Side-chain swaps in a nanobody modelled against a FAS1-like dehydratase domain

The binder covered a surface where a loop, helices and strands lie side by side on a FAS1-like dehydratase domain-containing protein from Candidatus Lokiarchaeota. The binder was a 121-residue nanobody (VHH), numbered here sequentially along its chain, as is the target. All structures and binding effects below were computed, and none was measured in an experiment.

Target sequence: MEPEEVKKNADFLVKNLAGKEVQGSATVNVRYKTLVGFAKVYGITDPKYVGPEEEGIIACHAFANNFTIKALYKLLLGMKLIQDGIERPFMLNVGKLLHGGQKYDWEGCVDVKPGDKLKIFAKWGKVWVVEKNMVLFAELFVSVKNQNSELVCKPTVIVAVRPGGY

Starting design: QVQLQESGGGLVQAGGSLRLSCAASGTTDNISEMGWYRQAPGKEREFVAAINYFGFTDYADSVKGRFTISRDNAKNTVYLQMNSLKPEDTAVYYCAVIQLGGGEGEIFEYWGQGTQVTVSS

Predicted structure:
């Protein structure tokens, strides 16, 4: 991709994404074995997180990394934009995708349990380019709700895309 | 700080295979991408392959189908399986790591010292 095209796409994205909702949602089905397996990788032994299925468990907070990140990036991979009257994908090359980290807000959130069906929604925050290397950075404000429309997690995610990926 | 240790280079006949390894140590939190670059004598350093935190890969056109990059997150180690090697693959191969900083979109790049790969005809 030529430098002029990279700059054109960067300028468009910086100007046009911030504050917009990502169209659609992603869905994650929560399974008992996935919750327990994940908690055990983190060395968790408390039966609240790793007990028998028939006794009921909840997800440890670290499990949010599992359902937020994969689902968010699937949503972004399917995202399309209108640039200069032409429909284009947001993500041109997923190999150029970088992950900058995430923070979680649990206030007002209910626990995640086996059998839950989670829906992930996202909204763009700040979008900027570091001109030294033309890497595009963006904040994503994520809302995760269960099948009863109860909030289970409010992640803020930093994503980055190298030139050629946007 | 991140320190990188490459291994696996050497001399091999055309058509042969080598496997490069690069282990990252130090402050390895938030390593977003690990990859390989190479520099042949008299040429500029060029991209070979990268793998991000999610396992998505990117390859230079010259190595697609012959090289495979993989990553072991538990060991903070990246591998480059190089098959069907050609004399034109002869170069010093450098491991590279991208770590994203906080706050303002900082990117930190760390480089290994390089390992020589020589492919004889």
């Amino acid at each position: 991709m030529e430098p002029e095209e990279v700059k054109k796409n960067a300028d468009f994205l910086v100007k046009n994404l911030a504050g917009k909702e990502v169209q659609g949602s992603a869905t994650v089905n929560v399974r008992y074995k996935t919750l327990v397996g994940f908690a055990k990788v983190y060395g968790i032994t408390d039966p609240k997180y790793v007990g028998p299925e028939e006794e009921g468990i909840i997800a440890c907070h670290a499990f949010a990394n599992n359902f937020t990140i994969k689902a968010l990036y699937k949503l972004l991979l399917g995202m399309k934009l209108i640039q200069d009257g032409i429909e284009r994908p947001f993500m041109l090359n997923v190999g150029k995708l970088l992950h900058g980290g995430q923070k979680y807000d649990w206030e007002g959130c209910v626990d995640v349990k086996p059998g839950d069906k989670l829906k992930i929604f996202a909204k763009w925050g700040k979008v900027w380019v570091v001109e030294k290397n033309m890497v595009l950075f963006a904040e994503l404000f994520v809302s995760v709700k269960n099948q009863n429309s109860e909030l289970v997690c409010k992640p803020t995610v930093i994503v980055a895309v190298r030139p050629g990926g946007y | 700080q991140v320190q990188l240790q490459e291994s696996g280079g050497g001399l091999v006949q055309a058509g042969g295979s080598l496997r490069l390894s690069c282990a990252a140590s130090g402050t390895t939190d938030n390593i977003s991408e690990m990859g390989w670059y190479r520099q042949a004598p008299g040429k500029e350093r060029e991209f070979v392959a990268a793998i991000n935190y999610f396992g998505f890969t990117d390859y230079a056109d010259s190595v697609k189908g012959r090289f495979t990059i993989s990553r072991d997150n538990a060991k903070n180690t990246v591998y480059l399986q190089m098959n069907s090697l050609k004399p034109e693959d002869t170069a010093v191969y450098y491991c590279a790591v991208i770590q994203l900083g906080g706050g303002e979109g900082e990117i930190f790049e760390y480089w290994g010292q390089g390992t020589q790969v020589t492919v004889s005809s």

In the starting model, binder Ser32 and Glu33 in CDR1 lay against target Leu98, and Glu33 formed a salt bridge with target Arg162. In CDR2, Asn52 hydrogen-bonded to the backbone of target Val94 and Leu97, Phe54 and Phe56 rested on largely hydrophobic residues, and Asp58 paired with target Lys96. In CDR3, Leu100 and Ile107 both met target Phe137. Each variant was built from, and compared with, the best design up to that point, called the working design.

As a result of F54W and I107L together, predicted affinity toward the target was lost. Binder Phe54 had packed against target Ile69, Tyr73, Leu97 and His99, and binder Ile107 against target Val135 and Phe137. Both swaps kept hydrophobic character while changing size or shape, but the variant could not be placed reliably, so its contacts offered no explanation. The starting design was retained.

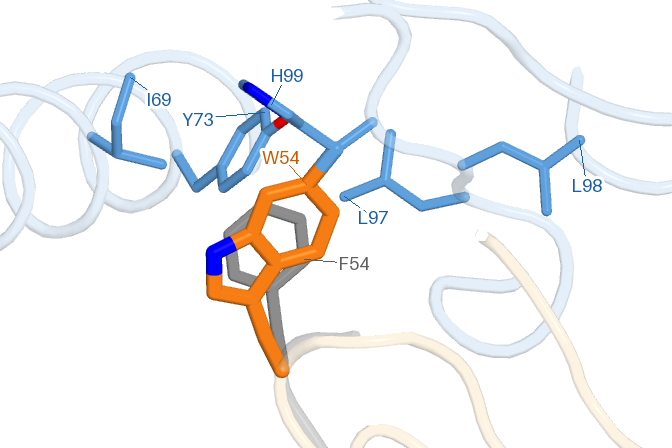
F54W beside target Ile69, Tyr73, Leu97 and His99, with the old side chain in gray, the new one in orange and target residues in blue. Each close-up shows one of several predicted models, with close polar atoms joined by dashes; the description keeps to bonds found in a majority of the models.

I107L alone was predicted to be about equivalent to the working design. Leucine only grazed target Leu98 and Val135, where isoleucine had packed on Val135 and Phe137. The near tie suggested that this CDR3 position tolerated either isomer, and that the preceding loss came from F54W or from the pairing. The swap was not adopted.

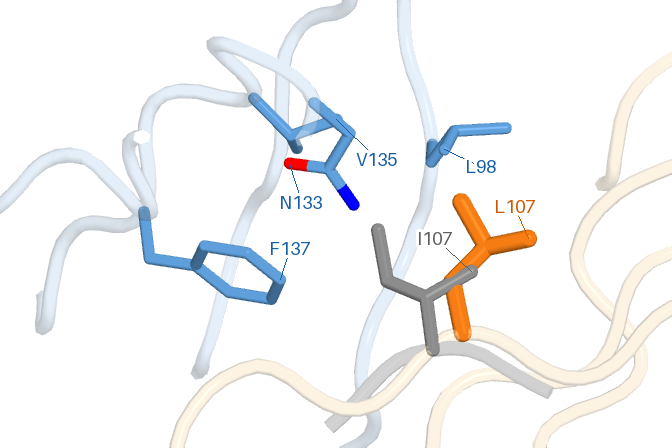
I107L with target Leu98, Val135 and Phe137.

For binding to the target, G105I was predicted to be detrimental. Binder Gly105 in CDR3 had brushed target Trp128, Val130 and Phe137, and with isoleucine no dependable pose emerged. Those neighbours are hydrophobic, but a branched side chain may have lacked room or restricted a backbone turn that glycine allowed. Glycine stayed.

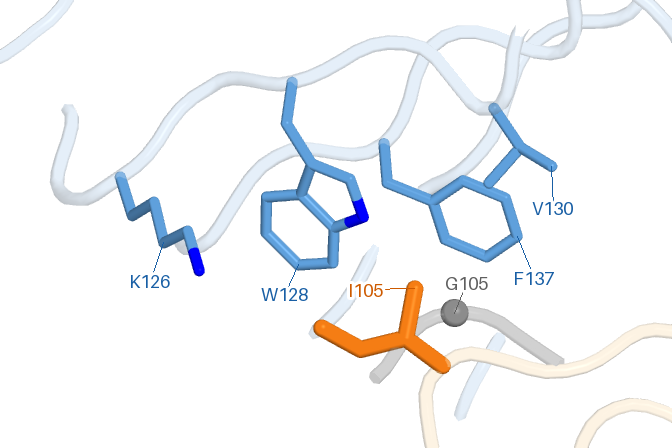
G105I laid onto the earlier design's pose, near target Trp128, Val130 and Phe137.

Combining S32W, D58G, L100I and I107Y lowered the predicted affinity. Binder Ser32 had hydrogen-bonded to the backbone of target His99, Asp58 had paired with target Lys96, and Leu100 and Ile107 had shared target Phe137. The variant removed a charge and introduced bulky rings, and its placement was uncertain. No single swap could be blamed, and all were dropped.

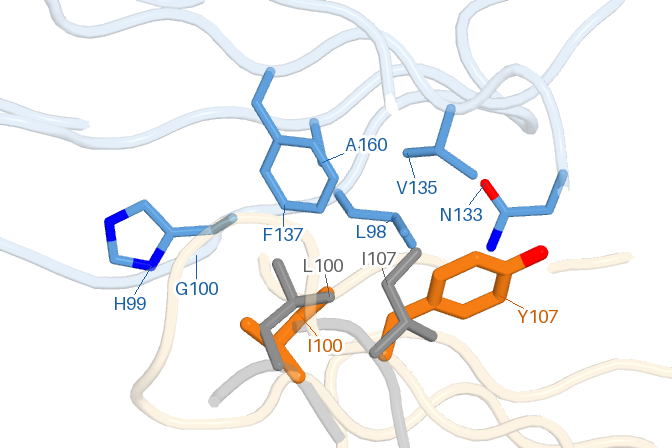
L100I and I107Y with target Leu98, Gly100, Val135 and Phe137.

S32F was modelled as weaker than the working design. Binder Ser32 had sat against target Leu98 and within hydrogen-bonding reach of the His99 backbone, whereas the phenylalanine variant had no reliable placement. A ring was probably too large for so close an approach to the target loop, which would also fit the variant containing S32W. The swap was discarded.

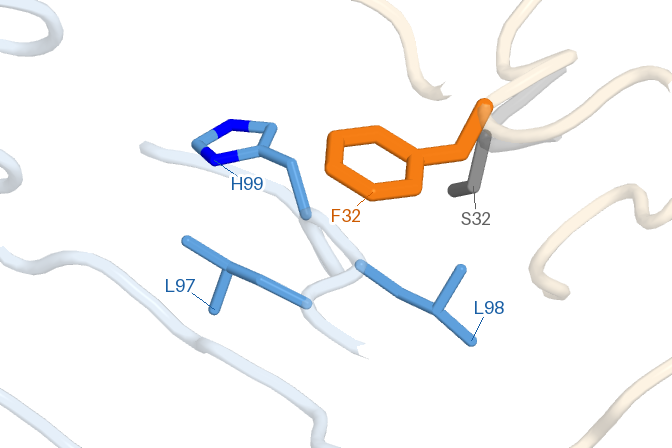
S32F beside target Leu97, Leu98 and His99.

The pair E33Y and L100Y was detrimental to predicted binding. Tyrosine at binder position 33 could not reproduce the salt bridge with target Arg162, and at position 100 it added bulk where leucine had met target Leu98, Gly100 and Phe137. Either could have mattered, and the complex was too uncertain to distinguish them. Neither was kept.

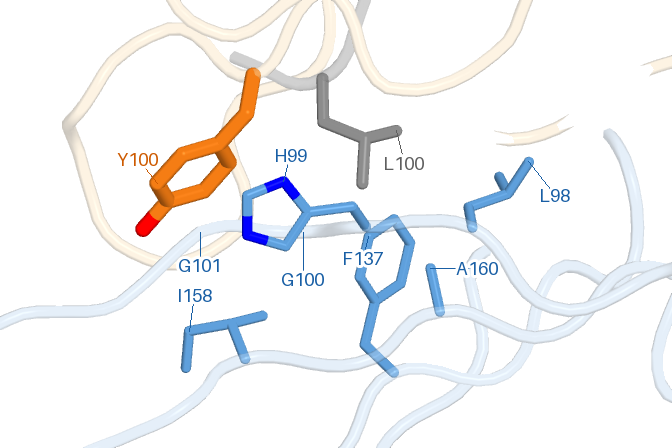
L100Y with target Leu98, Gly100, Phe137 and Ala160.

With S32A, I98V, G102Q and I107L, a large amount of predicted affinity was gained. Binder Ala32 still packed on target Leu98, although the hydrogen bond made by serine was gone. In CDR3, Val98 lightly touched target Arg162 where Ile98 had grazed target Leu98, Gln102 just reached target Lys103 where glycine had made no steady contact, and Leu107 packed on target Val135. Elsewhere, binder Tyr53 gained packing on target His99, and binder Leu100 on target Ala160.

These modest changes did not readily explain so large a gain, though the loops may have settled better as a whole. I107L had been neutral alone and the other swaps were not isolated, so none could take the credit. This variant became the working design.

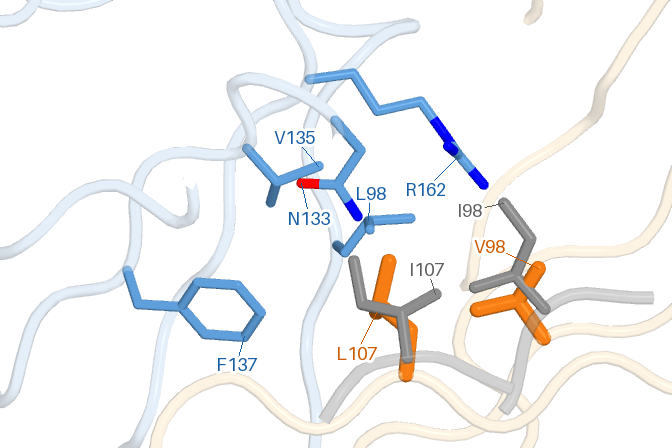
I107L and I98V with target Leu98, Val135, Phe137 and Arg162.

Y53S with E104L gave stronger predicted binding than the working design. Binder Ser53 in CDR2 kept only slight contact with target His99, on which tyrosine had packed. In CDR3, Glu104 had formed a salt bridge with target Lys126 and lain on Trp128, while Leu104 packed on target Trp128, Glu139 and Ile158. Leucine plausibly suited the nonpolar parts of these strands and removed a negative charge from the vicinity of Glu139, but its contribution was not separated from that of Y53S. Both swaps were carried forward.

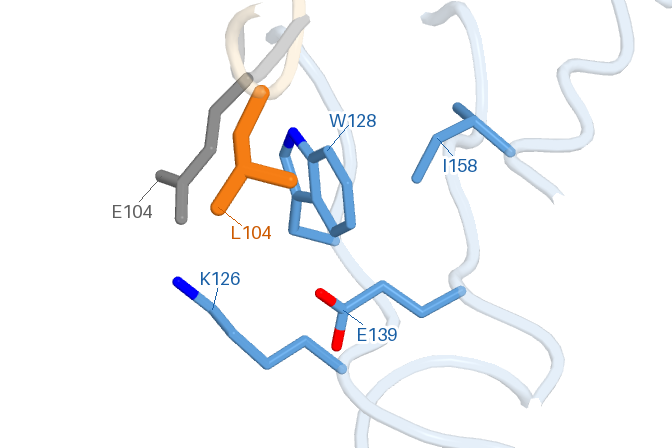
E104L with target Lys126, Trp128, Glu139 and Ile158.

For predicted binding, E33D with S53P was strongly detrimental. Aspartate kept the charge of binder Glu33 but shortened its reach toward target Arg162 and Leu98. Proline constrained the CDR2 backbone where Ser53 had skimmed target His99. The variant found no trustworthy pose, leaving both explanations open, and was set aside.

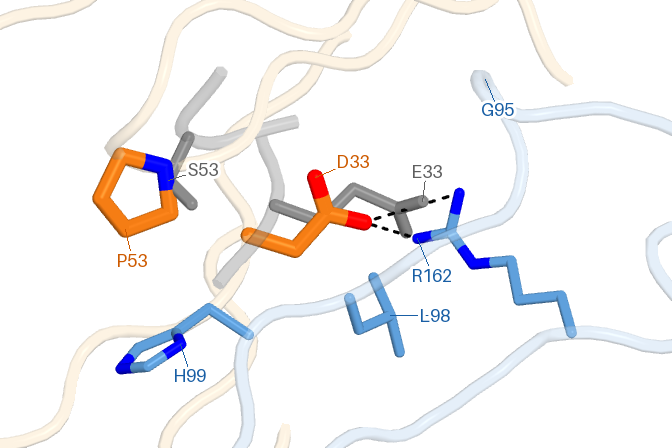
E33D and S53P with target Leu98, His99 and Arg162.

As a result of F54W and E106P, predicted affinity fell sharply. Binder Phe54 had packed on target Tyr73, Leu97 and His99, while Glu106 in CDR3 had made only glancing contact with target Phe137. The larger ring or a proline-stiffened loop might have disturbed the fit, but no credible complex was obtained to show which. The working design was unchanged.

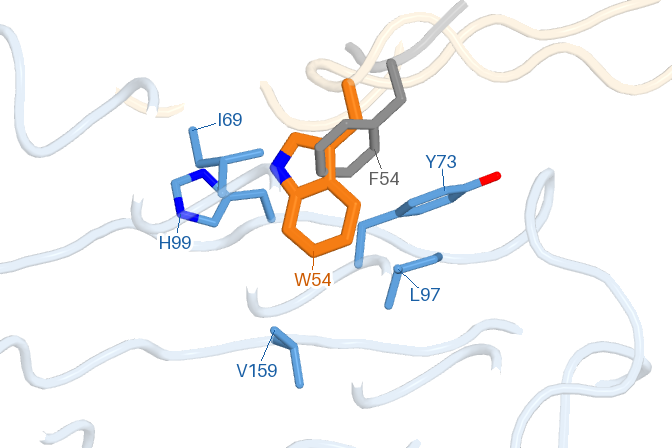
F54W near target Ile69, Tyr73, Leu97 and His99.

The variant with I31A, F56W, T57I and G105S was predicted to be much weaker than the working design. Binder Phe56 had packed on target Val94, while Ile31, Thr57 and Gly105 had lightly touched target His99, Gly95 and the strands around Trp128, respectively. Its position on the target was unresolved. A cost for replacing Gly105 would agree with G105I, but the other swaps could equally have been responsible. None was retained.

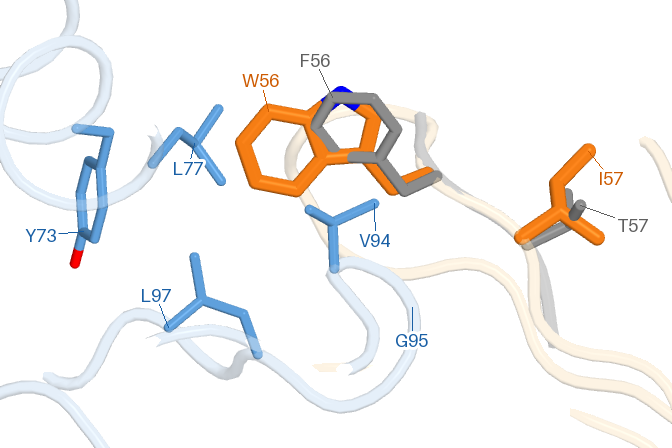
F56W and T57I with target Tyr73, Leu77, Val94 and Gly95.

F54W on its own was beneficial for predicted binding. Binder Trp54 kept the packing on target Tyr73, Leu97 and His99, extended it to the helical Leu72 and Leu77, and hydrogen-bonded to His99. The indole, broader than a phenyl ring and able to donate a hydrogen bond, appeared to suit this mostly hydrophobic site with its polar edge. Binder Ala32 also gained packing on target His99 and Ser53 bonded to its backbone, while binder Leu100 lost packing on target Gly100 and Ala160. The swap joined the working design.

The preceding F54W variant differed from this one only by E106P, which implicated the proline in that loss. F54W had also fared worse alongside I107L in the starting design, so its benefit apparently depended on the other swaps accumulated since.

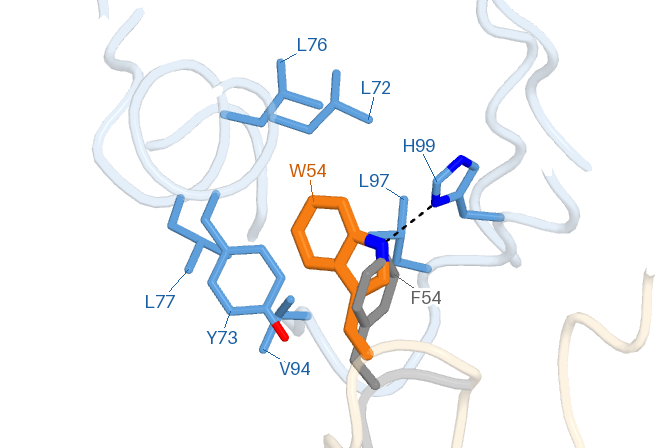
F54W with target Leu72, Tyr73, Leu77, Leu97 and His99.

L107R caused a large loss of predicted affinity. In the working design, binder Leu107 packed on target Leu98 and Phe137, and with arginine the binder could no longer be positioned with confidence. A long, charged side chain was probably ill suited to a nonpolar patch that had accepted both isoleucine and leucine. Leucine was kept.

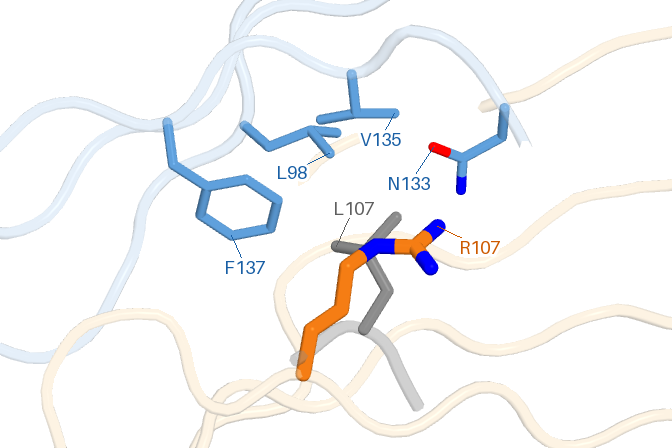
L107R with target Leu98, Val135 and Phe137.

Against the working design, S53F with L100S was far weaker in the model. Binder Phe53 lost the hydrogen bond to the target His99 backbone and made no lasting contact. Binder Ser100 bonded to that backbone but gave up leucine's packing on target Leu98 and His99. The pose shifted, and binder Asn30, Ala32 and Trp54 lost packing on target Gly100, Leu98 and Leu72, respectively. The new hydrogen bond apparently did not offset these losses, which could not be assigned to either swap. Both were rejected.

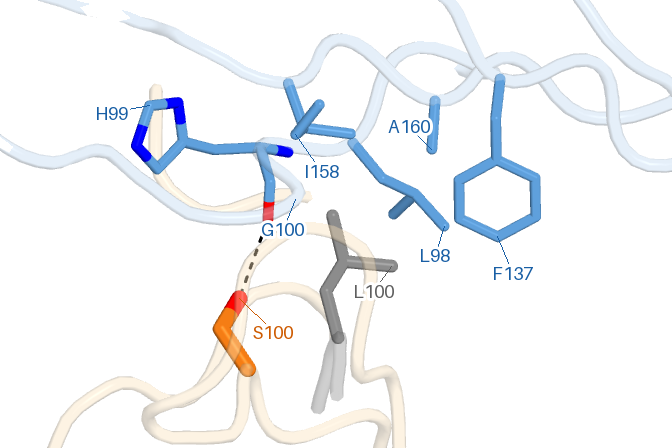
L100S with target Leu98, His99, Gly100 and Phe137.

For binding to the target, D58S with V98T was computed to be strongly detrimental. Binder Asp58 had hydrogen-bonded to target Asn93, packed on Gly95 and Lys96, and formed a salt bridge with Lys96 that serine could not replace. Threonine added a hydroxyl where binder Val98 had grazed target Arg162. No reliable pose resulted. Loss of the charge was a plausible cause, consistent with the variant containing D58G, but neither variant isolated it. The working design stood.

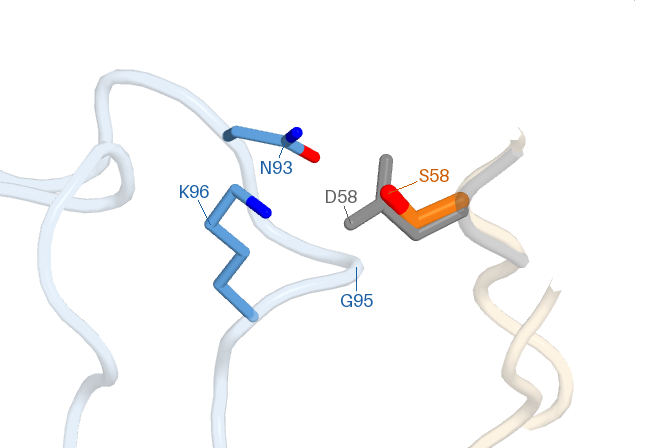
D58S laid onto the earlier design's pose, with target Asn93, Gly95 and Lys96.

The best design overall carried S32A, Y53S, F54W, I98V, G102Q, E104L and I107L. Its interface was modelled with confidence, and its predicted binding was far better than that of the starting design.

Final design: QVQLQESGGGLVQAGGSLRLSCAASGTTDNIAEMGWYRQAPGKEREFVAAINSWGFTDYADSVKGRFTISRDNAKNTVYLQMNSLKPEDTAVYYCAVVQLGQGLGELFEYWGQGTQVTVSS

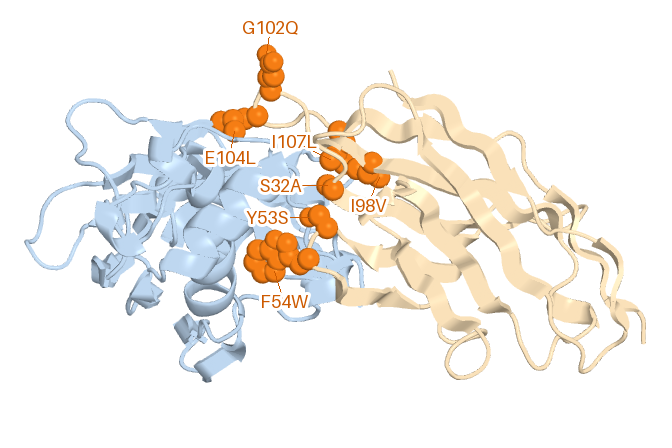
The whole final complex, with the target in pale blue, the binder in pale orange and side chains that differ from the start as orange spheres.

The predictions favored a binder that enclosed the target loop around Leu98 and His99 and spread hydrophobic side chains to either side. Toward the helices, they favored aromatics, with binder Trp54 (once the earlier swaps were in place) against target Leu72, Tyr73 and Leu77, and Phe56 against Leu77 and Val94. In CDR3 they favored aliphatic residues, with Leu100 on target Leu98 and His99, Leu107 on Leu98 and Phe137, and Leu104 on Trp128 and Ile158. Near the target loop, the best design had small residues at binder positions 32 and 53, backbone hydrogen bonds from Asn52 and Ser53, and the acidic Glu33 and Asp58 opposite target Arg162 and Lys96.

The predictions most directly disfavored a large ring at binder position 32, isoleucine in place of Gly105, arginine at 107 and, in the Trp54 background, proline at 106. Variants that altered Glu33, Asp58 or Leu100 also fared worse, although always with other swaps present, so the case for preserving those residues was less certain.